Engineer: What is the starting design, and how does it sit?

Analyst: It is an antibody Fv against an HTH LytTR-type domain-containing protein from a Verrucomicrobiota bacterium. All structures and outcomes here are model predictions, untested by experiment.

Engineer: These are the sequences, numbered sequentially along each chain.

Target: MKRADSPSKEAMQHAREHPAIKHGRTAARSDIDALRRRRARSHYLRRLVVKTGDKVVILKTGDIDAIESAGNYVAVQFGKESHILRASLSALAAQLDPKKFLRISRSAIVNLDHVKELLPMPKGEQAIVLHNGKHFAMTLDLHEAERALRFS

Starting Fv: VH: EVQLVESGGGLVQPGGSLRLSCVASGLTVSKHTMSWVRQAPGKGLEWVSAIGGSLGFTYYSDSVKGRFTISRDSSMNTLYLQMDSLRVEDTAVYFCARNPDGDDDDDDDDGTDFEYWGQGTLVTVSS VL: QSVVTQPPSVSAAPGQKVTISCSGGSFLNDDVFVSWYQQLPGTAPKLLIYDDNKRPSGIPDRFSGSKSGTSATLDITGLQTGDEADYYCGTISLALQSYVFGGGTKLTVL

A model of the two together, with the target as the first chain:
């Protein structure tokens, strides 16, 4: 596998893909490093553990509808319930299966298995509609959203 | 410059209804978590309700659940609080407030904290 | 009553330091962040401290916050008569799944 990265700092990498200028990033990785990468890819959260004061609530990630950031916290929409926990949306997104969850804006993630339809909106925006009837504007390109849905 | 301007307060009898408005400038209400916070005369601050930024989910304190409805209108850039079944204990100055946006792994200061506040609108519930 | 407790009042002379406490038992812990708000008479609240100890732009460094265990504090040094106000701590309550404020502290500058 190969990596990749950004232009204003410095240049490109591991994770897996191809030729950029590399200074040994793809050079001989140990078997331990390879095992770590495989474990990381195979260890997406199956359950989210939420502490609510005196109890712990366990949420199967497959039953999550959407996640919305609220500063240092996220609100996890789970059926008719909402659960708040301390997390950054970006850190949480990295732990969720990208085949199942899509970040549709800077502040929101949706469960692709709960998407009903994509709709055009005024001003050229697109909306994502969930089976529970709720709909959300997204900043994501429609083609990218359709691709994500096909491979989820 | 962010400005939040509340209106719609007034005198109302118990059991009555009132709709508060908060007109925003310098921000887009549909992109931020927005809240109503109230303060009864001579008392402290009490959070009332919030509406989430991009997803628009709504949240209510137990004291107003089932009686108040938060909403927004993106075309008017306005936050609303519909207050039904008003009680004397709902008498307060009502502020609208905005949290900063959430962000990536940067050291962003986006929390549930109330960085921007309106000046408030007074609701008096009395016979 | 308030689930987050503050002393009702504190006082000190100009130039001195005060400490205002915010205690929450099970509501303040390492899983939440505390903010502090100043409310001058007849005005809307103003954010002084967020994320336990950070200052927004424009807040002088004589205001500082900290949190340890189930308690948070706001320190104000070099007191000025213009600091006379009500001060509130605030945090999200994971147990209530809502935002909560402390009961408030009136600071008098003598």
């Amino acid at each position: 596998m190969k990596r990749a990265d950004s232009p204003s700092k410095e240049a490109m990498q591991h994770a897996r893909e191809h030729p950029a200028i590399k200074h040994g990033r793809t050079a001989a990785r140990s078997d331990i490093d390879a095992l770590r990468r495989r474990r990381a890819r195979s260890h997406y959260l199956r359950r989210l553990v939420v502490k609510t004061g005196d109890k712990v609530v366990i949420l199967k990630t497959g039953d999550i509808d959407a996640i919305e950031s609220a500063g240092n916290y996220v609100a996890v929409q789970f059926g008719k319930e909402s659960h708040i926990l301390r997390a950054s949306l970006s850190a949480l997104a990295a732990q969720l299966d990208p085949k199942k969850f899509l970040r549709i804006s800077r502040s929101a993630i949706v469960n692709l298995d709960h998407v009903k339809e994509l709709l055009p909106m005024p001003k050229g925006e697109q909306a994502i509609v969930l089976h529970n009837g709720k709909h959300f504007a997204m900043t994501l390109d429609l083609h990218e959203a359709e691709r994500a849905l096909r491979f989820s | 410059e962010v400005q939040l301007v509340e209106s719609g307060g007034g005198l109302v009898q118990p059991g009555g209804s009132l709709r508060l408005s908060c007109v925003a400038s310098g921000l887009t209400v549909s992109k931020h978590t927005m809240s109503w916070v109230r303060q009864a005369p001579g008392k402290g601050l009490e959070w009332v309700s919030a509406i989430g930024g991009s997803l628009g989910f709504t949240y209510y304190s137990d004291s107003v659940k089932g009686r108040f409805t938060i909403s927004r209108d993106s075309s008017m850039n306005t936050l609303y609080l519909q207050m039904d079944s008003l009680r004397v204990e709902d008498t307060a100055v009502y502020f609208c407030a905005r949290n900063p946006d959430g962000d990536d792994d940067d050291d962003d200061d986006d929390g549930t904290d109330f960085e921007y506040w309106g000046q408030g609108t007074l609701v008096t519930v009395s016979s | 009553q308030s689930v987050v407790t503050q002393p009702p009042s504190v006082s000190a002379a100009p130039g001195q330091k005060v400490t205002i406490s915010c205690s929450g038992g099970s509501f303040l812990n390492d899983d939440v962040f505390v903010s502090w708000y100043q409310q001058l008479p007849g005005t809307a609240p103003k954010l002084l401290i967020y994320d336990d100890n950070k200052r927004p732009s424009g807040i002088p460094d004589r205001f500082s916050g900290s949190k340890s265990g189930t308690s948070a504090t706001l320190d104000i040094t070099g007191l000025q008569t213009g600091d006379e106000a009500d001060y509130y701590c605030g945090t999200i309550s994971l147990a209530l799944q809502s935002y909560v404020f402390g009961g408030g502290t009136k600071l008098t500058v003598l």

Analyst: In CDR-H2, heavy-chain L55 packs against target E68, A108 and F136, while S54 and Y59 make hydrogen bonds nearby. The aspartate-rich CDR-H3 forms salt bridges with target R103 and R106. The light-chain loops cover target N72, Y73, I84 and R86.

Engineer: What do light-chain S93Q and L96T do?

Analyst: The pair is predicted to be advantageous and enters the parent sequence. Neither CDR-L3 position holds a steady contact before or after, so the effect seems indirect. The pose shifts: heavy-chain L55 reaches target I67 and heavy-chain Y59 engages target S82 and I84, although heavy-chain F57 leaves target K134 and F136.

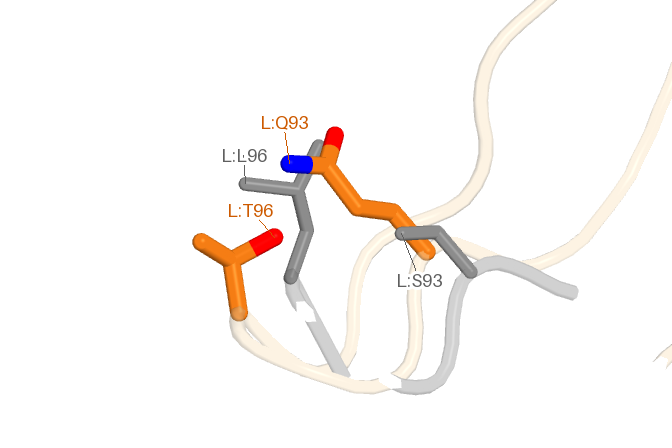
Light-chain S93Q and L96T, with old side chains gray and new ones orange; target residues, blue in these close-ups, are too distant to appear. Each close-up shows one of several predicted models, with close polar atoms joined by dashes; the text counts only contacts that most of the models share.

Engineer: How about heavy-chain F57V with light-chain L94Y?

Analyst: That is computed to be strongly unfavorable. In the parent sequence, F57 rests on target Q77, and L94 on target T52 and I84. The variant has no reliable pose, so the effects of shrinking one side chain and enlarging the other cannot be separated.

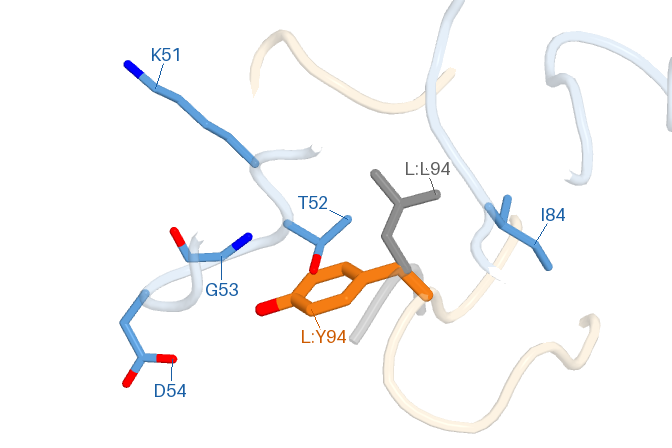
Light-chain L94Y beside target K51, T52 and I84.

Engineer: And heavy-chain L55R with light-chain A95H?

Analyst: These are predicted to be severely damaging, leaving the placement uncertain. L55 normally nestles among target A66, I67, E68, A108 and F136, and A95 shares a backbone hydrogen bond with target T52. Arginine may suit that largely nonpolar patch poorly despite the nearby glutamate, but the histidine could also contribute.

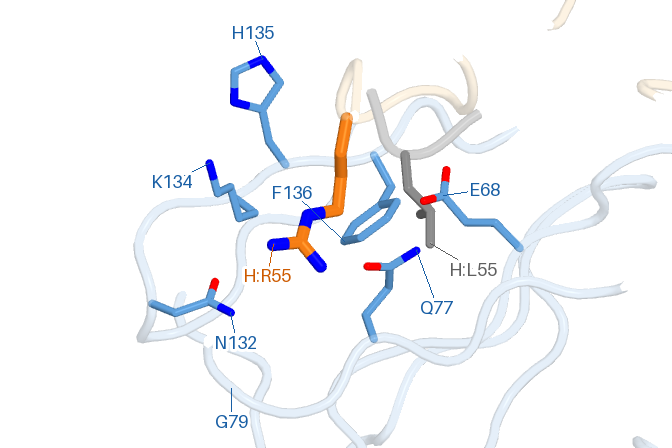
Heavy-chain L55R near target E68, K134 and F136.

Engineer: What happens with heavy-chain F57I and light-chain L94T?

Analyst: The combination is computed to be highly unfavorable, again without a dependable pose. The side chains facing target Q77 and target T52 and I84 both become smaller and beta-branched, which may spoil their packing.

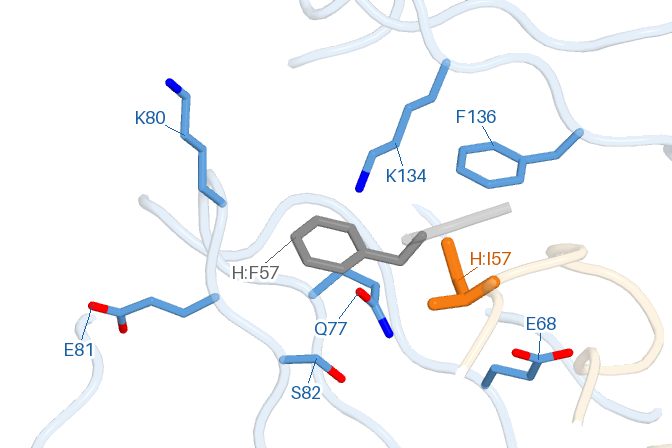
Heavy-chain F57I near target Q77, S82 and F136.

Engineer: What about heavy-chain L55E with light-chain D31Y?

Analyst: This variant is predicted to be damaging. Glutamate gives up leucine's packing and puts a negative charge beside target E68, a plausible source of repulsion. In CDR-L1, Y31 packs against target K51, which the aspartate only grazed, but heavy-chain S54 loses its hydrogen bond to target S107.

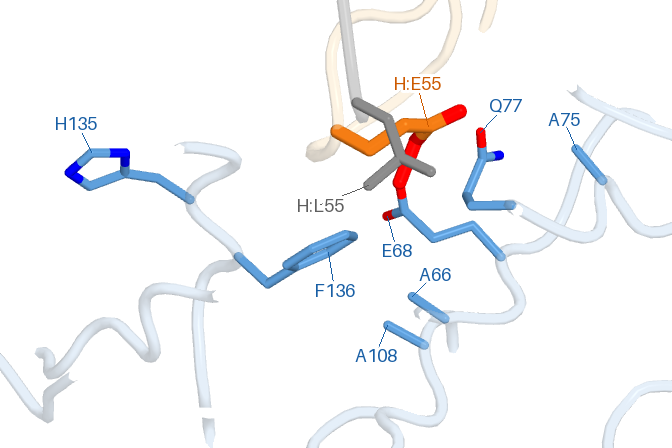
Heavy-chain L55E among target E68, A108 and F136.

Engineer: How do heavy-chain L55V and D104Y fare?

Analyst: Together they are computed to be unfavorable. Valine keeps the backbone hydrogen bond to target E68 but trades target A66, I67 and A108 for Q77 and K134, perhaps lacking leucine's reach. D104 only brushed target G71 and N72, whereas tyrosine lies against target A87 and S88. Heavy-chain S54 again lets go of target S107.

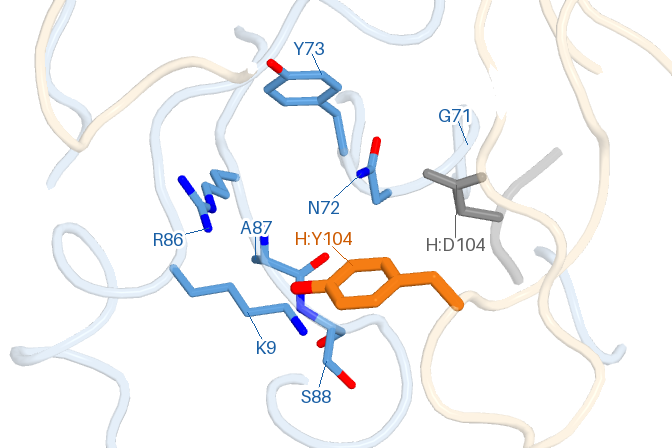
Heavy-chain D104Y near target A87 and S88, with the old binder overlaid on the new pose.

Engineer: And heavy-chain F57I with D105E?

Analyst: They are predicted to be damaging. Isoleucine still meets target Q77, but position 105 loses its backbone hydrogen bond to target R106 despite keeping its charge. Heavy-chain Y59 also loses its bond to target S82. Since F57I permits a pose here, light-chain L94T probably contributed to the earlier, larger setback.

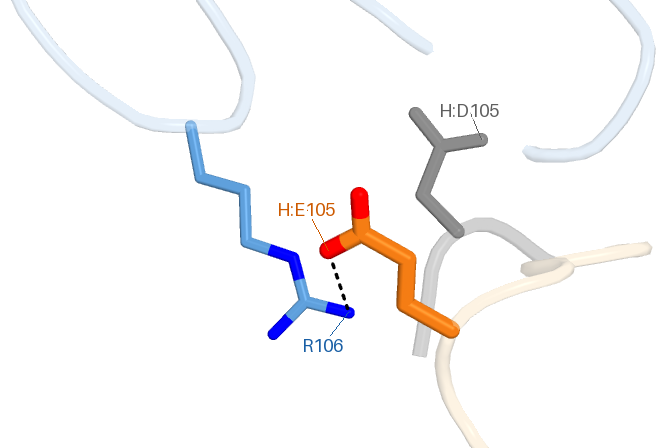
Heavy-chain D105E beside target R106, with the old binder overlaid on the new pose.

Engineer: What of heavy-chain L55H and F57Y?

Analyst: The result is computed to be very unfavorable, with no trustworthy placement. Both edits add polarity where CDR-H2 packs around target Q77, A108 and F136. Burying polar groups without partners is costly, though that explanation is a guess here.

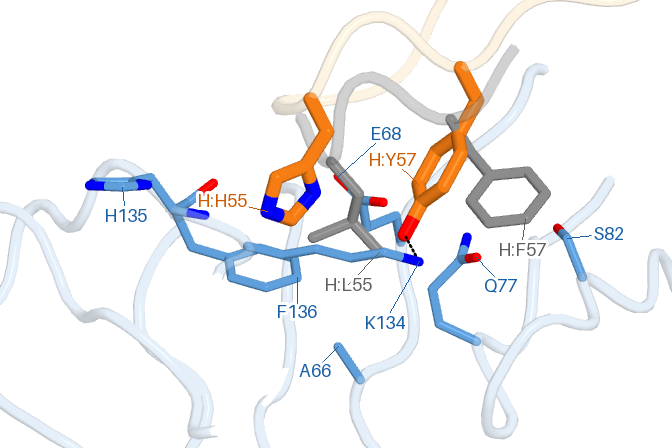
Heavy-chain L55H and F57Y near target E68, Q77 and F136.

Engineer: What do heavy-chain D101L and D103K bring?

Analyst: They are predicted to be strongly advantageous, and both join the parent sequence. D101 scarcely reached target G71 and N72; leucine packs against target A70 and Y73, and its backbone hydrogen-bonds to target N72. K103 goes from no steady contact to skimming target G71. A nonpolar side chain beside a methyl group and an aromatic ring is the visible gain, but reducing CDR-H3's crowded negative charge may help too.

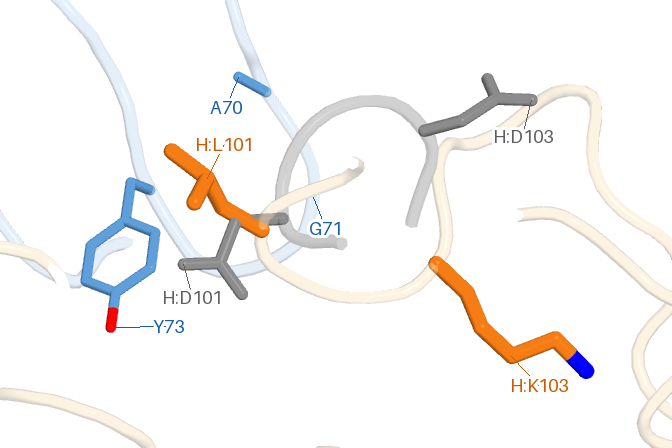
Heavy-chain D101L and D103K by target A70, G71 and Y73.

Engineer: How about heavy-chain G53K with light-chain A95G?

Analyst: That pairing is predicted to be severely damaging. Lysine keeps the backbone bond to target E68, packs against it and hydrogen-bonds to target S69, while G95 largely gives up alanine's contact with target T52. As the pose shifts, heavy-chain Y59 leaves target I84 and light-chain L94 leaves target Y73. The added bulk may displace the surrounding interface.

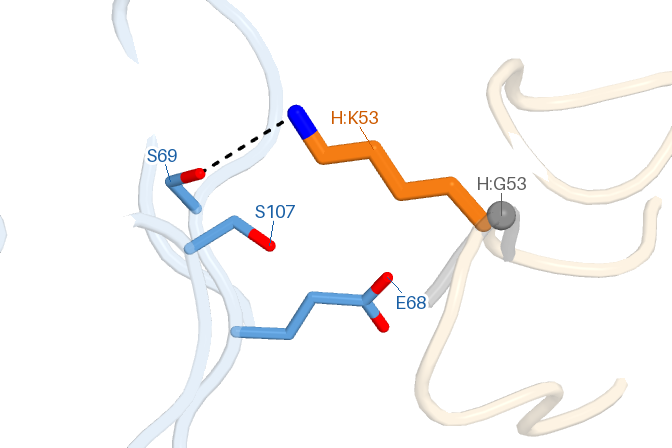
Heavy-chain G53K near target E68, S69 and S107, with the old binder overlaid on the new pose.

Engineer: And heavy-chain T58Y with Y59F?

Analyst: These are computed to be highly unfavorable. F59 still packs against target I84 but lacks the hydroxyl that bonded to target S82. Position 58, previously without steady contact, merely brushes target K80, S82 and K134. Heavy-chain S54 and L55 also lose target S107 and I67, respectively.

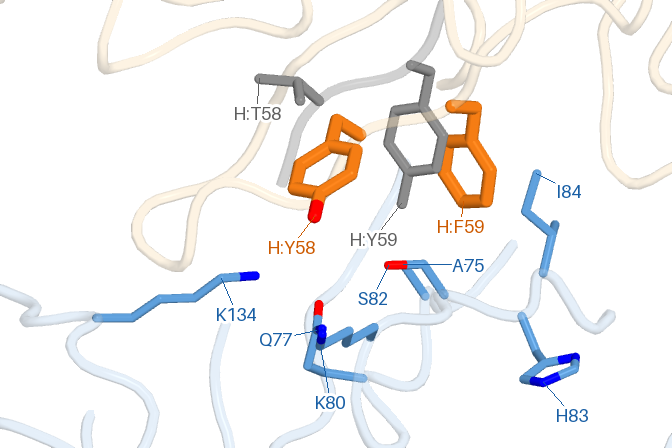
Heavy-chain T58Y and Y59F near target K80, S82 and I84.

Engineer: What if heavy-chain T58Y comes with D106T?

Analyst: That too is predicted to be severely damaging. Neutral threonine cannot keep D106's salt bridge with target R106, and Y58 finds no steady partner. The same target S107 and I67 contacts disappear in both T58Y variants, suggesting that this tyrosine disturbs CDR-H2.

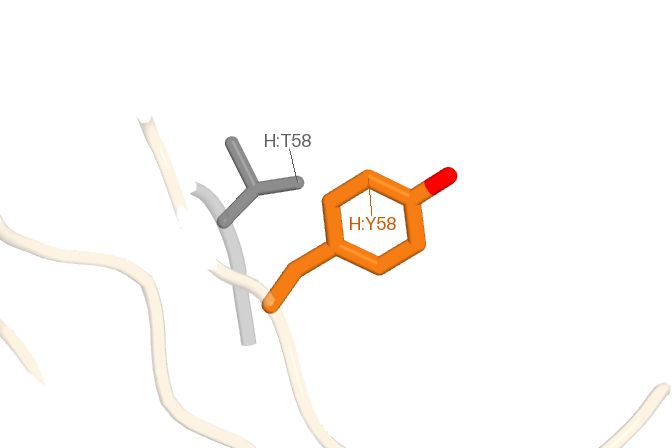
Heavy-chain T58Y, with no target residue close enough to show.

Engineer: How do heavy-chain S54G and L101V turn out?

Analyst: The variant is computed to be unfavorable. Glycine retains the backbone bond to target E68 but has no hydroxyl for target S107. Valine loses the packing on target A70 and Y73 and the backbone bonds to target N72, suggesting that length matters alongside hydrophobicity.

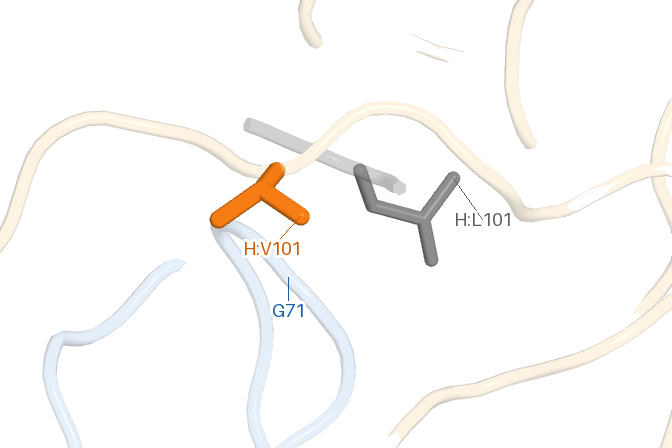
Heavy-chain L101V near target G71, with the old binder overlaid on the new pose.

Engineer: What about heavy-chain N99I with light-chain A95G?

Analyst: This pair is predicted to be advantageous and passes into the parent sequence. Position 99 has no steady contact either way, and G95 loosens its touch on target T52, so the local contacts don't explain the gain. Isoleucine may reshape CDR-H3, since heavy-chain D104 now meets target G71 and heavy-chain D106 hydrogen-bonds to the backbone of target L89. With A95G acceptable here, heavy-chain G53K is the likelier cause of that earlier loss.

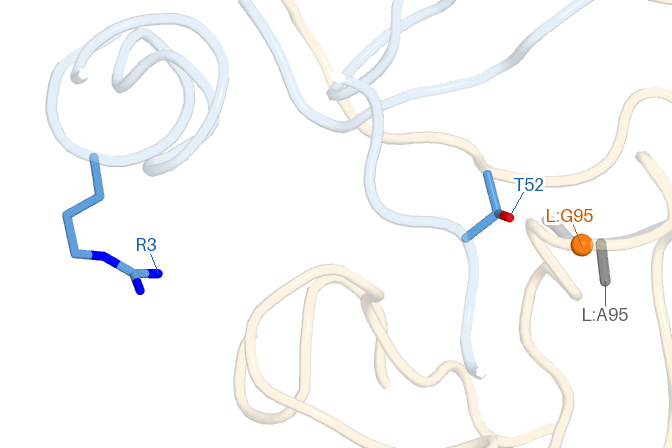
Light-chain A95G near target R3 and T52.

Engineer: And heavy-chain Y59N with light-chain K54G?

Analyst: They are computed to be strongly unfavorable. Asparagine, though polar, appears too short to replace tyrosine's hydrogen bond to target S82 or its packing on target S82 and I84. Light-chain position 54, in CDR-L2, has no steady contact before or after. Heavy-chain D106 also releases target L89.

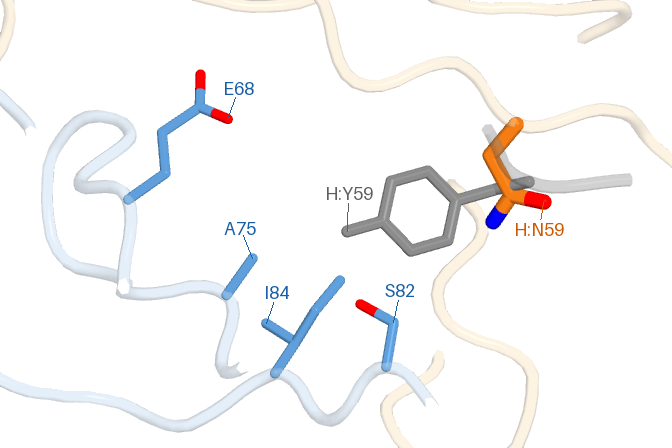
Heavy-chain Y59N near target S82 and I84.

Engineer: What follows from heavy-chain D107H and light-chain F33G?

Analyst: The change is predicted to be severely damaging. D107 hydrogen-bonds to target S69, G71 and R106, whereas histidine only packs against target R106 and S107. G33 preserves the backbone bond to target Y73 but has no ring to lay over target N72 and R86. A new salt bridge from light-chain D51 to target R86 evidently doesn't compensate.

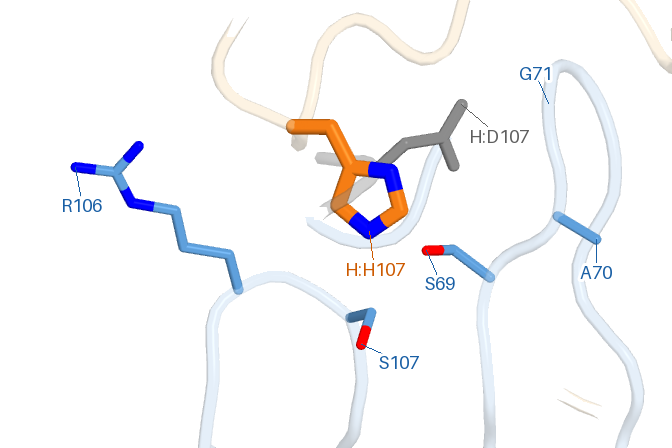
Heavy-chain D107H among target S69, G71, R106 and S107.

Engineer: How about heavy-chain G102L and D105W?

Analyst: These are computed to be very unfavorable. Leucine packs against target A70, Y73 and I84, where glycine only skimmed target G71 and N72. Tryptophan keeps the backbone bond to target R106 and adds contact with target S107. However, heavy-chain L101 loses target A70 and heavy-chain S54 loses target S107, so the newcomers seem to compete with existing contacts.

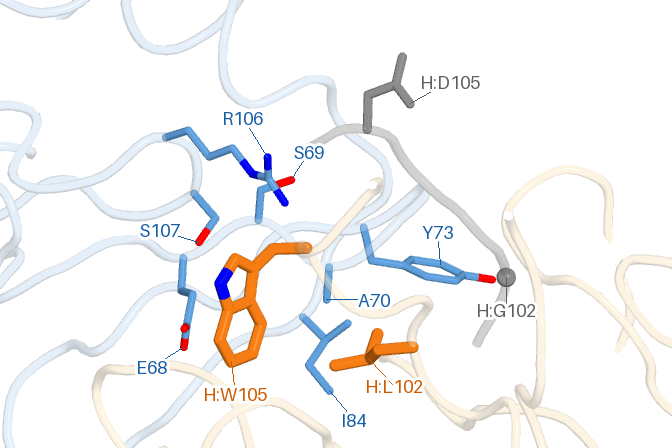
Heavy-chain G102L and D105W near target A70, Y73 and S107, with the old binder overlaid on the new pose.

Engineer: Which design is best overall?

Analyst: The one carrying heavy-chain N99I, D101L and D103K with light-chain S93Q, A95G and L96T. Together they are predicted to be strongly advantageous over the start, with a confidently modelled interface.

Final Fv: VH: EVQLVESGGGLVQPGGSLRLSCVASGLTVSKHTMSWVRQAPGKGLEWVSAIGGSLGFTYYSDSVKGRFTISRDSSMNTLYLQMDSLRVEDTAVYFCARIPLGKDDDDDDDGTDFEYWGQGTLVTVSS VL: QSVVTQPPSVSAAPGQKVTISCSGGSFLNDDVFVSWYQQLPGTAPKLLIYDDNKRPSGIPDRFSGSKSGTSATLDITGLQTGDEADYYCGTIQLGTQSYVFGGGTKLTVL

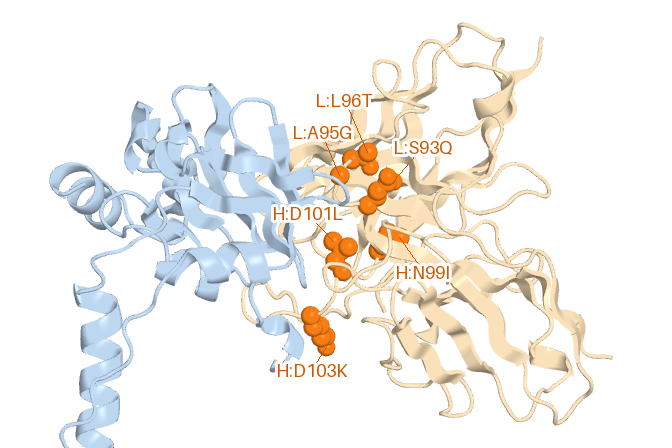
The final complex, with the target pale blue, the binder pale orange and the changed side chains as orange spheres.

Engineer: So what does this target want from a binder?

Analyst: The predictions favor leucine at heavy-chain 55, against target A66, I67, A108 and F136, and at heavy-chain 101, against target A70 and Y73. They favor hydroxyls on heavy-chain S54 and Y59 for target S107 and S82, and heavy-chain F57 over target Q77. Heavy-chain aspartates 105 to 108 supply hydrogen bonds around target S69, S90, R106 and S107, plus a salt bridge to target R103. Light-chain F33 covers target N72 and R86, while light-chain I92 and L94 give target Y73 and I84 nonpolar partners.

Because edits come in pairs, individual blame remains an inference. Still, the predictions argue against charge at heavy-chain 55, shortening either heavy-chain leucine, removing those hydroxyls or aspartates, and adding bulk at heavy-chain 53, 58 or 102. New contacts look unhelpful when they displace established ones.